A histidine at the start of a helix is the landmark of this site on tRNA-(Ms[2]io[6]A)-hydroxylase from Gammaproteobacteria. The starting binder, a 70-residue helical miniprotein, gathers several side chains around it. Every structure and binding verdict here comes from computation, with nothing measured.

Target sequence: MVLNYTIRSLLLATTTEAWLNAALNHLDLLLLDQANCEKKAAATAVSLLHRFDDDREFGLRLARIAREELKHFELVTHQLHLRQVADRYLSASRYAAQLHAWMSKQQPQRLIDQLLVCAMIEARSCERIGALLGVLDHELVKLYTKLHDAEDRHFEFYLAKAWQLDAAQCERRLGGLRALDAKLITDPDAEFRFHSGMPNVANG

Starting binder: MRSPEELFNEFQLALARVARQSGISSEEYAQFHIRIDVEELRRAARRALRENGGDIEAAARAVIEAYFRR

The two are predicted to dock like this:
Amino acid sequence: MVLNYTIRSLLLATTTEAWLNAALNHLDLLLLDQANCEKKAAATAVSLLHRFDDDREFGLRLARIAREELKHFELVTHQLHLRQVADRYLSASRYAAQLHAWMSKQQPQRLIDQLLVCAMIEARSCERIGALLGVLDHELVKLYTKLHDAEDRHFEFYLAKAWQLDAAQCERRLGGLRALDAKLITDPDAEFRFHSGMPNVANG
Amino acid sequence: MRSPEELFNEFQLALARVARQSGISSEEYAQFHIRIDVEELRRAARRALRENGGDIEAAARAVIEAYFRR
């Protein structure tokens, strides 16, 4: 199972103090986007179910992941309610869009790349939640701890499947994906989101 | 002046900051919050504020010392 990577060894950049300060100044937005991230993660797991009709065990694990992500969505939504945060539309995530654009256009390589992207998203989410746990208030630490518990297992699950299907492709592709994640996390980013880059120095 | 809830919120921000300055990892800090319930944390904050003349940062340092041996 453990391939050549852990979450820590996969990631080329870490969450900065600047991002953590932005999160503390935009807690409502953080939670709104977290709920969106959980919904998207569940939708992706369900989408992958349709691609693996001939692998019952993998399909059952994808279904479990989807249920876990929806449960996380419910927990975050409840916290939004408790904090009286109004619903509001958030545009599509820059981070997710760029990772998806990186994927090969041709099958079967695109499916391998999709699994690598899922693994990367889980790894980055785990690292970023870990950083948040040191700065959040009591109730949010408890919430984010619950979200955090599954992410390491989800990372390993997606990475292991990608490697099982085509280790050589993973080895060829992963370096570019790692570099892209690091670039997106460290580049200036005008919009604060859970996966956003370096916060803008506000002019007003 | 500040309500008890506002003081508690400011205390929690200071607690996180002081914990980081004291070398407490995010994992250790999370475990502290998992073990303590919110009412116990409120009581610890009120006691520390009382014992430190309302100084929020001193109160946070006192709680860090008491619970993390720093």

Each round mutates the parent sequence, meaning the best binder so far, and is judged against it.

## Round 1: Position 13

What does p.Leu13Ala do in the binder's first helix?

Prediction: binding is much stronger, and the mutation enters the parent sequence. Neither leucine nor alanine holds a steady contact with the target, so the contacts leave the gain unexplained. The smaller side chain may let the binder's helices settle differently.

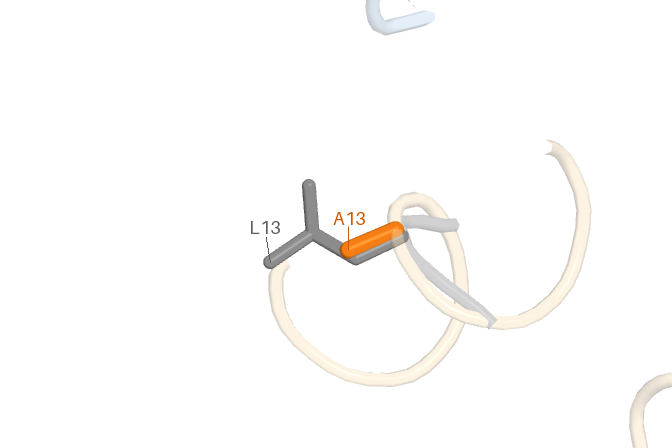
The site of p.Leu13Ala, with no target residue near enough to draw; close-ups show old side chains in gray, new ones in orange and target residues in blue. Dashes in these pictures mark polar contacts in a single prediction; a bond that most other predictions lack is treated as absent in the text.

## Round 2: Position 16

How does p.Ala16Asn fare, one turn along that helix?

Prediction: computed binding drops sharply. Ala16 rests against the target's Val135, whereas the asparagine variant cannot be placed reliably. A larger, polar amide probably suits this close, nonpolar contact poorly.

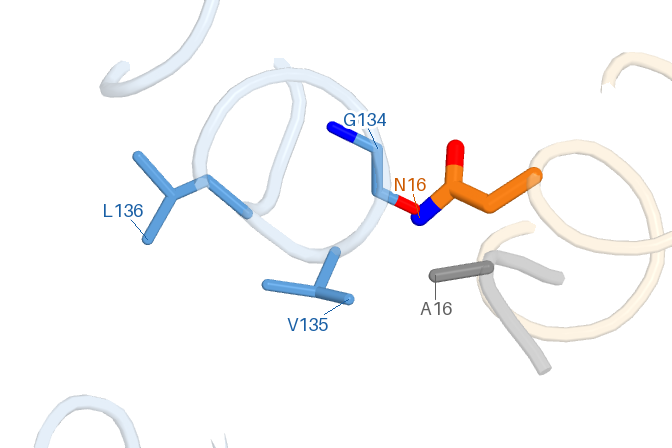
p.Ala16Asn beside target residues Gly134, Val135 and Leu136.

## Round 3: Position 29

What follows from p.Tyr29Ser in the second helix?

Prediction: binding is far weaker. Tyr29 lies against the target's Gly134, where the absence of a side chain lets a ring approach the backbone. Serine only grazes the target's Leu133. The binder's Ser26 gains a hydrogen bond to the Gly134 backbone, but that apparently cannot replace the ring's broad contact.

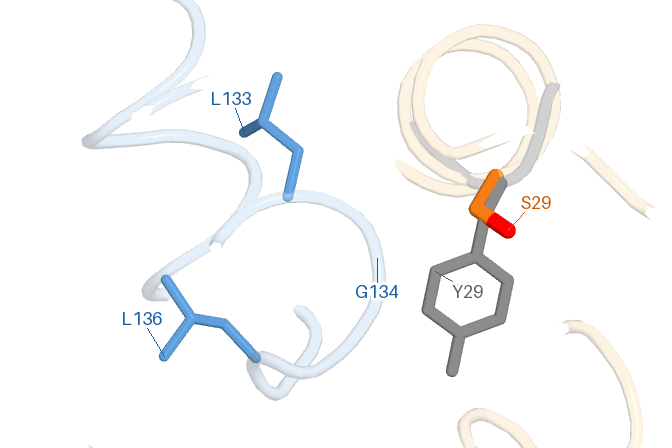
p.Tyr29Ser with target residues Leu133, Gly134 and Leu136.

## Round 4: Positions 34, 38 and 46

What happens when p.Ile34Gln, p.Val38Leu and p.Arg46Glu arrive together?

Prediction: computed binding goes up, and all three join the parent sequence. In the second helix, Ile34 touches the target's Lys142 and Thr145, while glutamine keeps only Thr145. In the third, Leu38 presses against the target's His138 as valine does, and adds a hydrogen bond to it from the binder's backbone. Position 46 has no lasting contact either way. The new bond could help, but no mutation is tested alone, so none can take the credit.

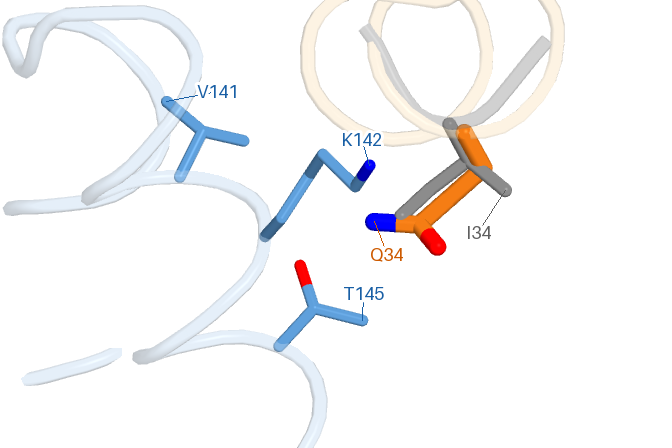
p.Ile34Gln near target residues Val141, Lys142 and Thr145.

## Round 5: Position 33

What is the effect of p.His33Met in the second helix?

Prediction: binding weakens greatly. His33 hydrogen-bonds to the target's His138 and nestles against both it and Val141. Methionine keeps that packing and reaches the target's Asp137, but now the bond to His138 comes from the backbone. The binder's Ile36 gains a backbone bond to His138, Leu38 loses its own, and Ser26 leaves the target's Leu133. This reshuffling suggests that histidine's compact, polar ring helps set the binder's position.

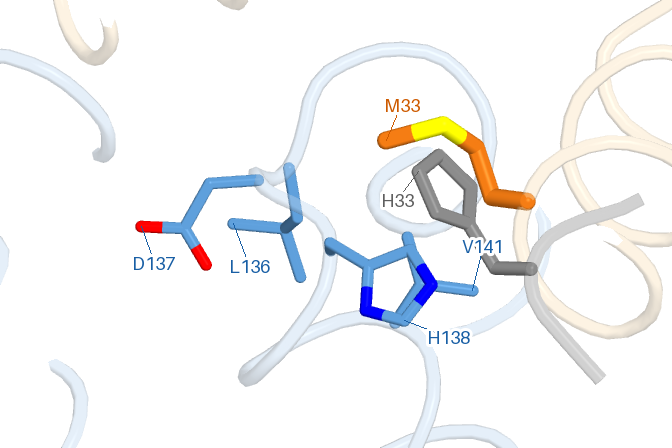
p.His33Met among target residues Leu136, Asp137, His138 and Val141.

## Round 6: Position 66

Does p.Ala66Glu, in the fourth helix, alter the picture?

Prediction: binding is about the same, so the parent sequence stays. Neither residue engages the target, and the added charge probably faces solvent. The binder's Ser26 picks up a hydrogen bond to the backbone of the target's Gly130, with no evident benefit.

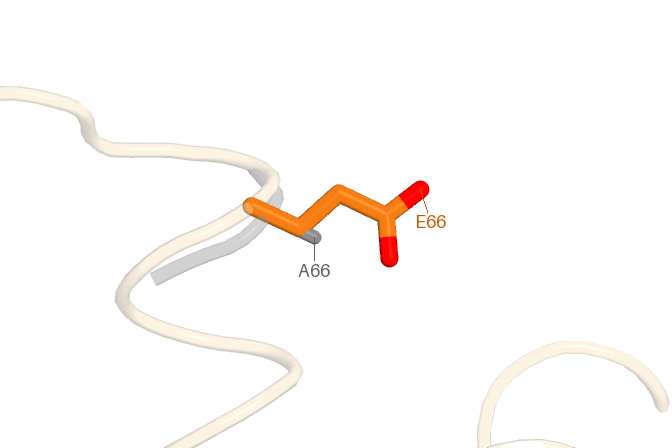
p.Ala66Glu, with no target residue in drawing range.

## Round 7: Positions 44, 56 and 64

What comes of combining p.Ala44Ile, p.Ile56Val and p.Ile64Val?

Prediction: computed binding holds level, and the set is not kept. These swaps resize nonpolar side chains in the third and fourth helices, none in steady contact with the target before or after. The Ser26 bond to the target's Gly130 appears again, along with one from the backbone of the binder's Ile36 to the target's Lys142. Extra hydrogen bonds evidently need not improve a design.

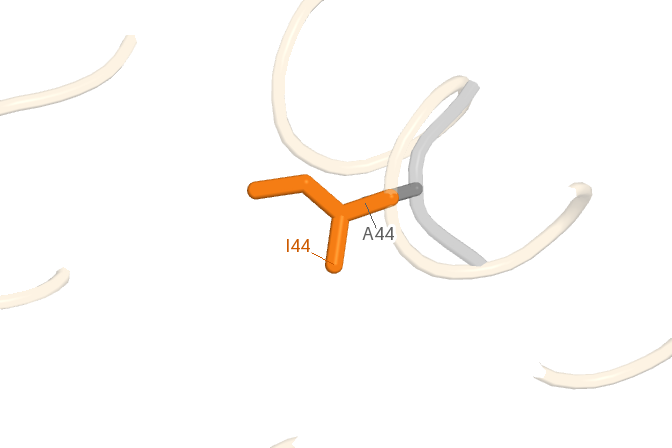
p.Ala44Ile, with no target residue close enough to show.

## Round 8: Position 56

And p.Ile56Val by itself?

Prediction: binding is essentially unchanged, as is the parent sequence. Valine is one carbon smaller than isoleucine, and neither keeps in touch with the target from this fourth-helix position.

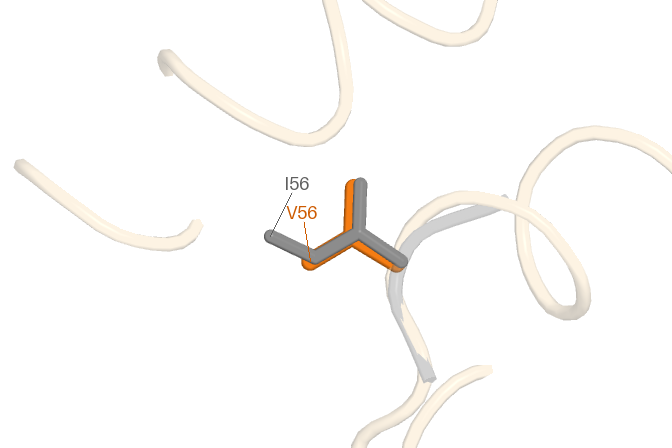
p.Ile56Val, with no target residue nearby to draw.

## Round 9: Positions 3, 10 and 44

How do p.Ser3Thr, p.Glu10Ala and p.Ala44Ile perform as a set?

Prediction: computed binding hardly moves, and none is carried forward. The positions lie in the opening loop, first helix and third helix, all without stable target contacts in either form. The same Ser26 and Ile36 bonds as in round 7 emerge, again to no apparent advantage.

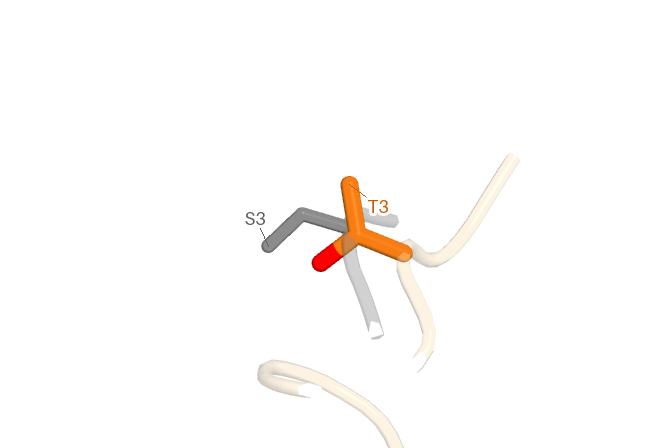
p.Ser3Thr, with no target residue close enough to include.

## Round 10: Position 20

What does p.Arg20Thr change in the first helix?

Prediction: binding is weaker. Arg20 forms a salt bridge with the target's Glu17 and leans on its Val135. Short, neutral threonine does neither and merely brushes the target's Gly134. The loss of reach, charge or both is the likely cause.

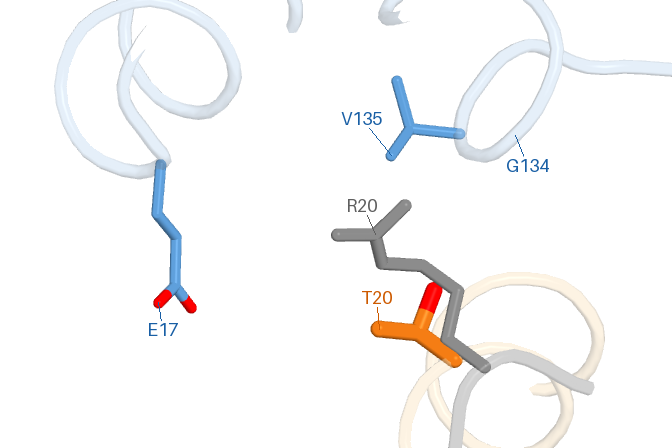
p.Arg20Thr with target residues Glu17, Gly134 and Val135.

## Round 11: Positions 29, 30 and 41

What results from p.Tyr29His, p.Ala30Ser and p.Leu41Thr?

Prediction: computed binding falls steeply, and no dependable arrangement of the complex emerges. In the parent sequence, these positions meet the target's Gly134, Leu133 and His138, respectively. Each replacement is more polar, and two are smaller, which may erode the packing. Their separate effects are unknown.

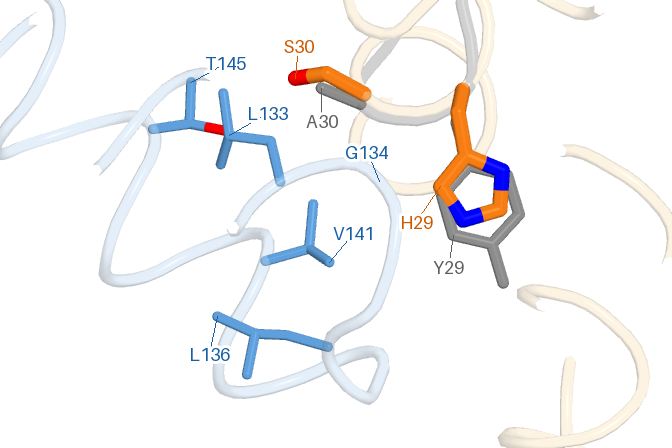
p.Ala30Ser and p.Tyr29His, overlaid on the parent sequence's pose, with target residues Leu133, Gly134, Leu136, Val141 and Thr145.

## Round 12: Positions 12, 16 and 30

Where do p.Gln12Ile, p.Ala16Tyr and p.Ala30Phe leave the binder?

Prediction: binding is much weaker, with the binder's placement uncertain. Gln12, in the first helix, touches the target's Asp137 and hydrogen-bonds to the backbone of its His138, a bond isoleucine's side chain cannot make. The two alanines fit against the target's Val135 and Leu133, where aromatic rings may be too bulky. Any of the three could be responsible.

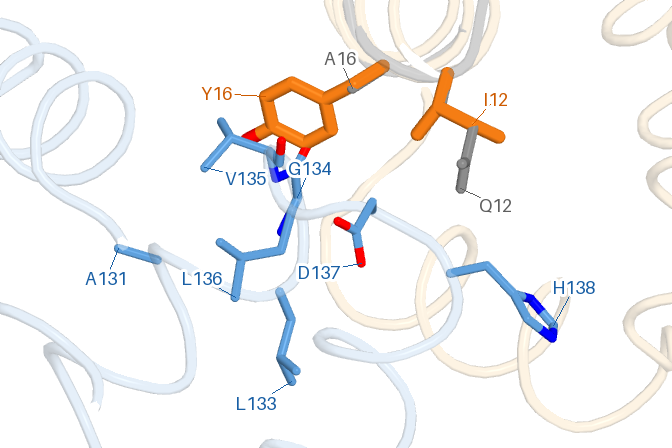
p.Ala16Tyr and p.Gln12Ile, superimposed on the parent sequence's pose, with target residues Ala131 and Leu133 through His138.

## Round 13: Position 33

How does p.His33Tyr compare with the parent sequence?

Prediction: computed binding goes down a long way, and the model finds no trustworthy pose. Tyrosine is aromatic and can hydrogen-bond, but it is longer than histidine and places its polar group elsewhere. Together with the methionine result, this suggests that the spot by the target's His138 and Val141 needs a particular shape and bonding geometry.

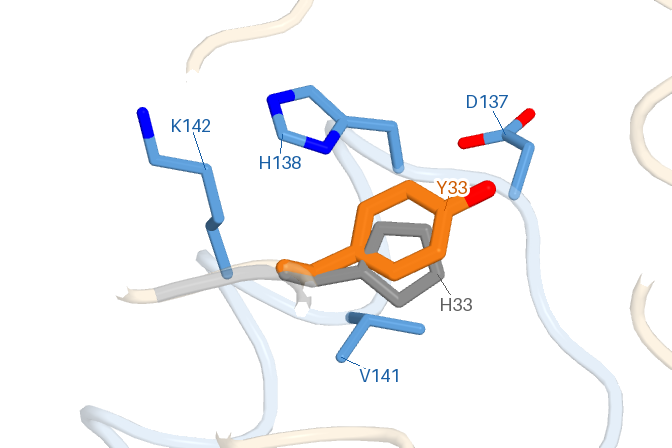
p.His33Tyr, laid onto the parent sequence's pose, with target residues Asp137, His138, Val141 and Lys142.

## Round 14: Position 20

What about p.Arg20Met?

Prediction: binding is far weaker. Methionine is long but uncharged, so the salt bridge to the target's Glu17 disappears, and the contact with its Val135 dwindles to a graze. The binder's Ser26 gains its bond to the target's Gly130. Since threonine also loses ground, arginine's charged tip probably matters, though the contacts do not explain why methionine costs more.

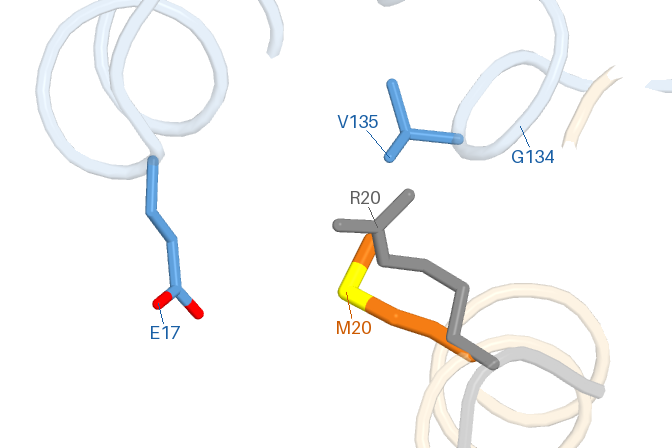
p.Arg20Met with target residues Glu17, Gly134 and Val135.

## Round 15: Positions 10, 29 and 33

What is the combined effect of p.Glu10Phe, p.Tyr29Phe and p.His33Ile?

Prediction: a large drop in computed binding, with no reliable docking. Glu10 has no steady target contact to lose, and Phe29 retains a ring that might still cover the target's Gly134. Isoleucine cannot reproduce His33's side-chain bond to the target's His138, making it a plausible but unproven cause.

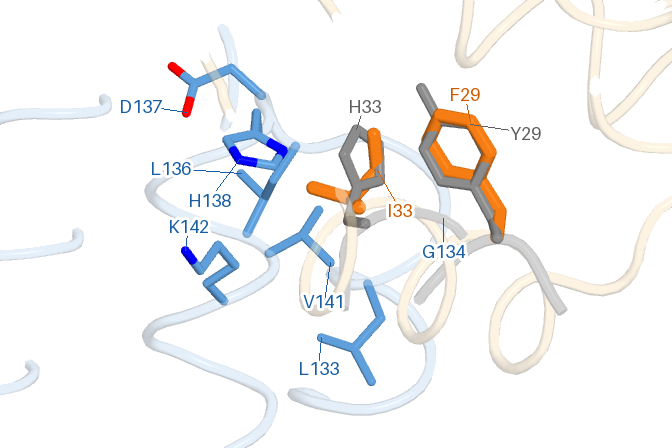
p.His33Ile and p.Tyr29Phe, placed on the parent sequence's pose, with target residues including Gly134, His138 and Val141.

## Round 16: Positions 20, 33 and 36

How does the binder respond to p.Arg20Lys, p.His33Phe and p.Ile36Trp?

Prediction: binding weakens severely, and the pose is unresolved. Lysine keeps a positive charge for the target's Glu17, but with less reach. Phenylalanine lacks the nitrogens that let His33 bond to the target's His138. Tryptophan adds bulk in a loop where Ile36 only skims that same residue. The result fits the other losses at position 33, without isolating a cause.

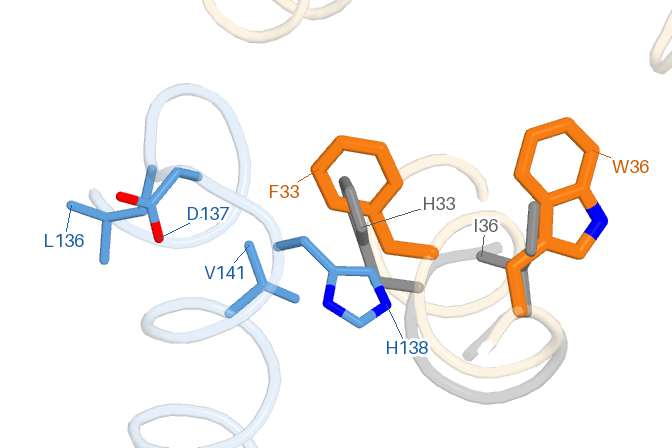
p.His33Phe and p.Ile36Trp with target residues Leu136, Asp137, His138 and Val141.

## The resulting design

The best design is the one from round 4, carrying p.Leu13Ala, p.Ile34Gln, p.Val38Leu and p.Arg46Glu. Its predicted binding is far stronger than the starting binder's, and its interface is modelled with confidence.

Final binder: MRSPEELFNEFQAALARVARQSGISSEEYAQFHQRIDLEELRRAAERALRENGGDIEAAARAVIEAYFRR

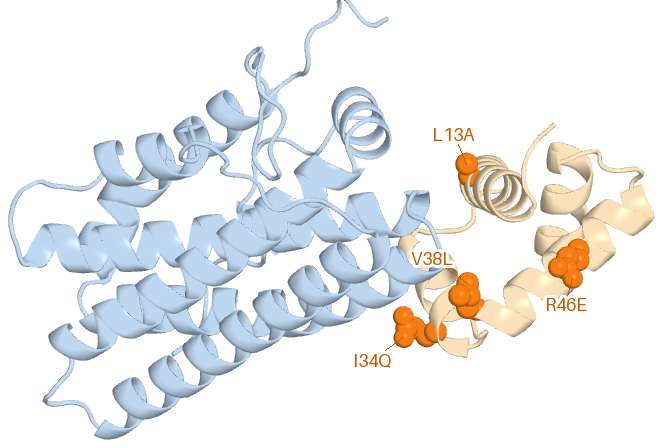
The whole final complex, with the target pale blue, the binder pale orange and side chains that differ from the start as orange spheres.

## What this target wants

The predictions favor surrounding the target's His138: histidine at binder position 33, supported by Gln12, Leu38 and Leu41. They also favor arginine at 20 to pair with the target's Glu17, a small nonpolar residue at 16 against its Val135, and tyrosine at 29 over its Gly134. The binder's Ser26 and Ala30 meet the target's Leu133, and Gln34 meets its Thr145. The evidence for positions 12, 30, 34, 38 and 41 comes only from grouped mutations, and Ser26 is never varied.

Away from direct contact, alanine is strongly preferred to leucine at 13, while the other changes tried there bring no gain of their own that can be singled out. The predictions argue against replacing His33, removing the charge at 20, shrinking 29 to serine, or putting a larger, polar side chain at 16.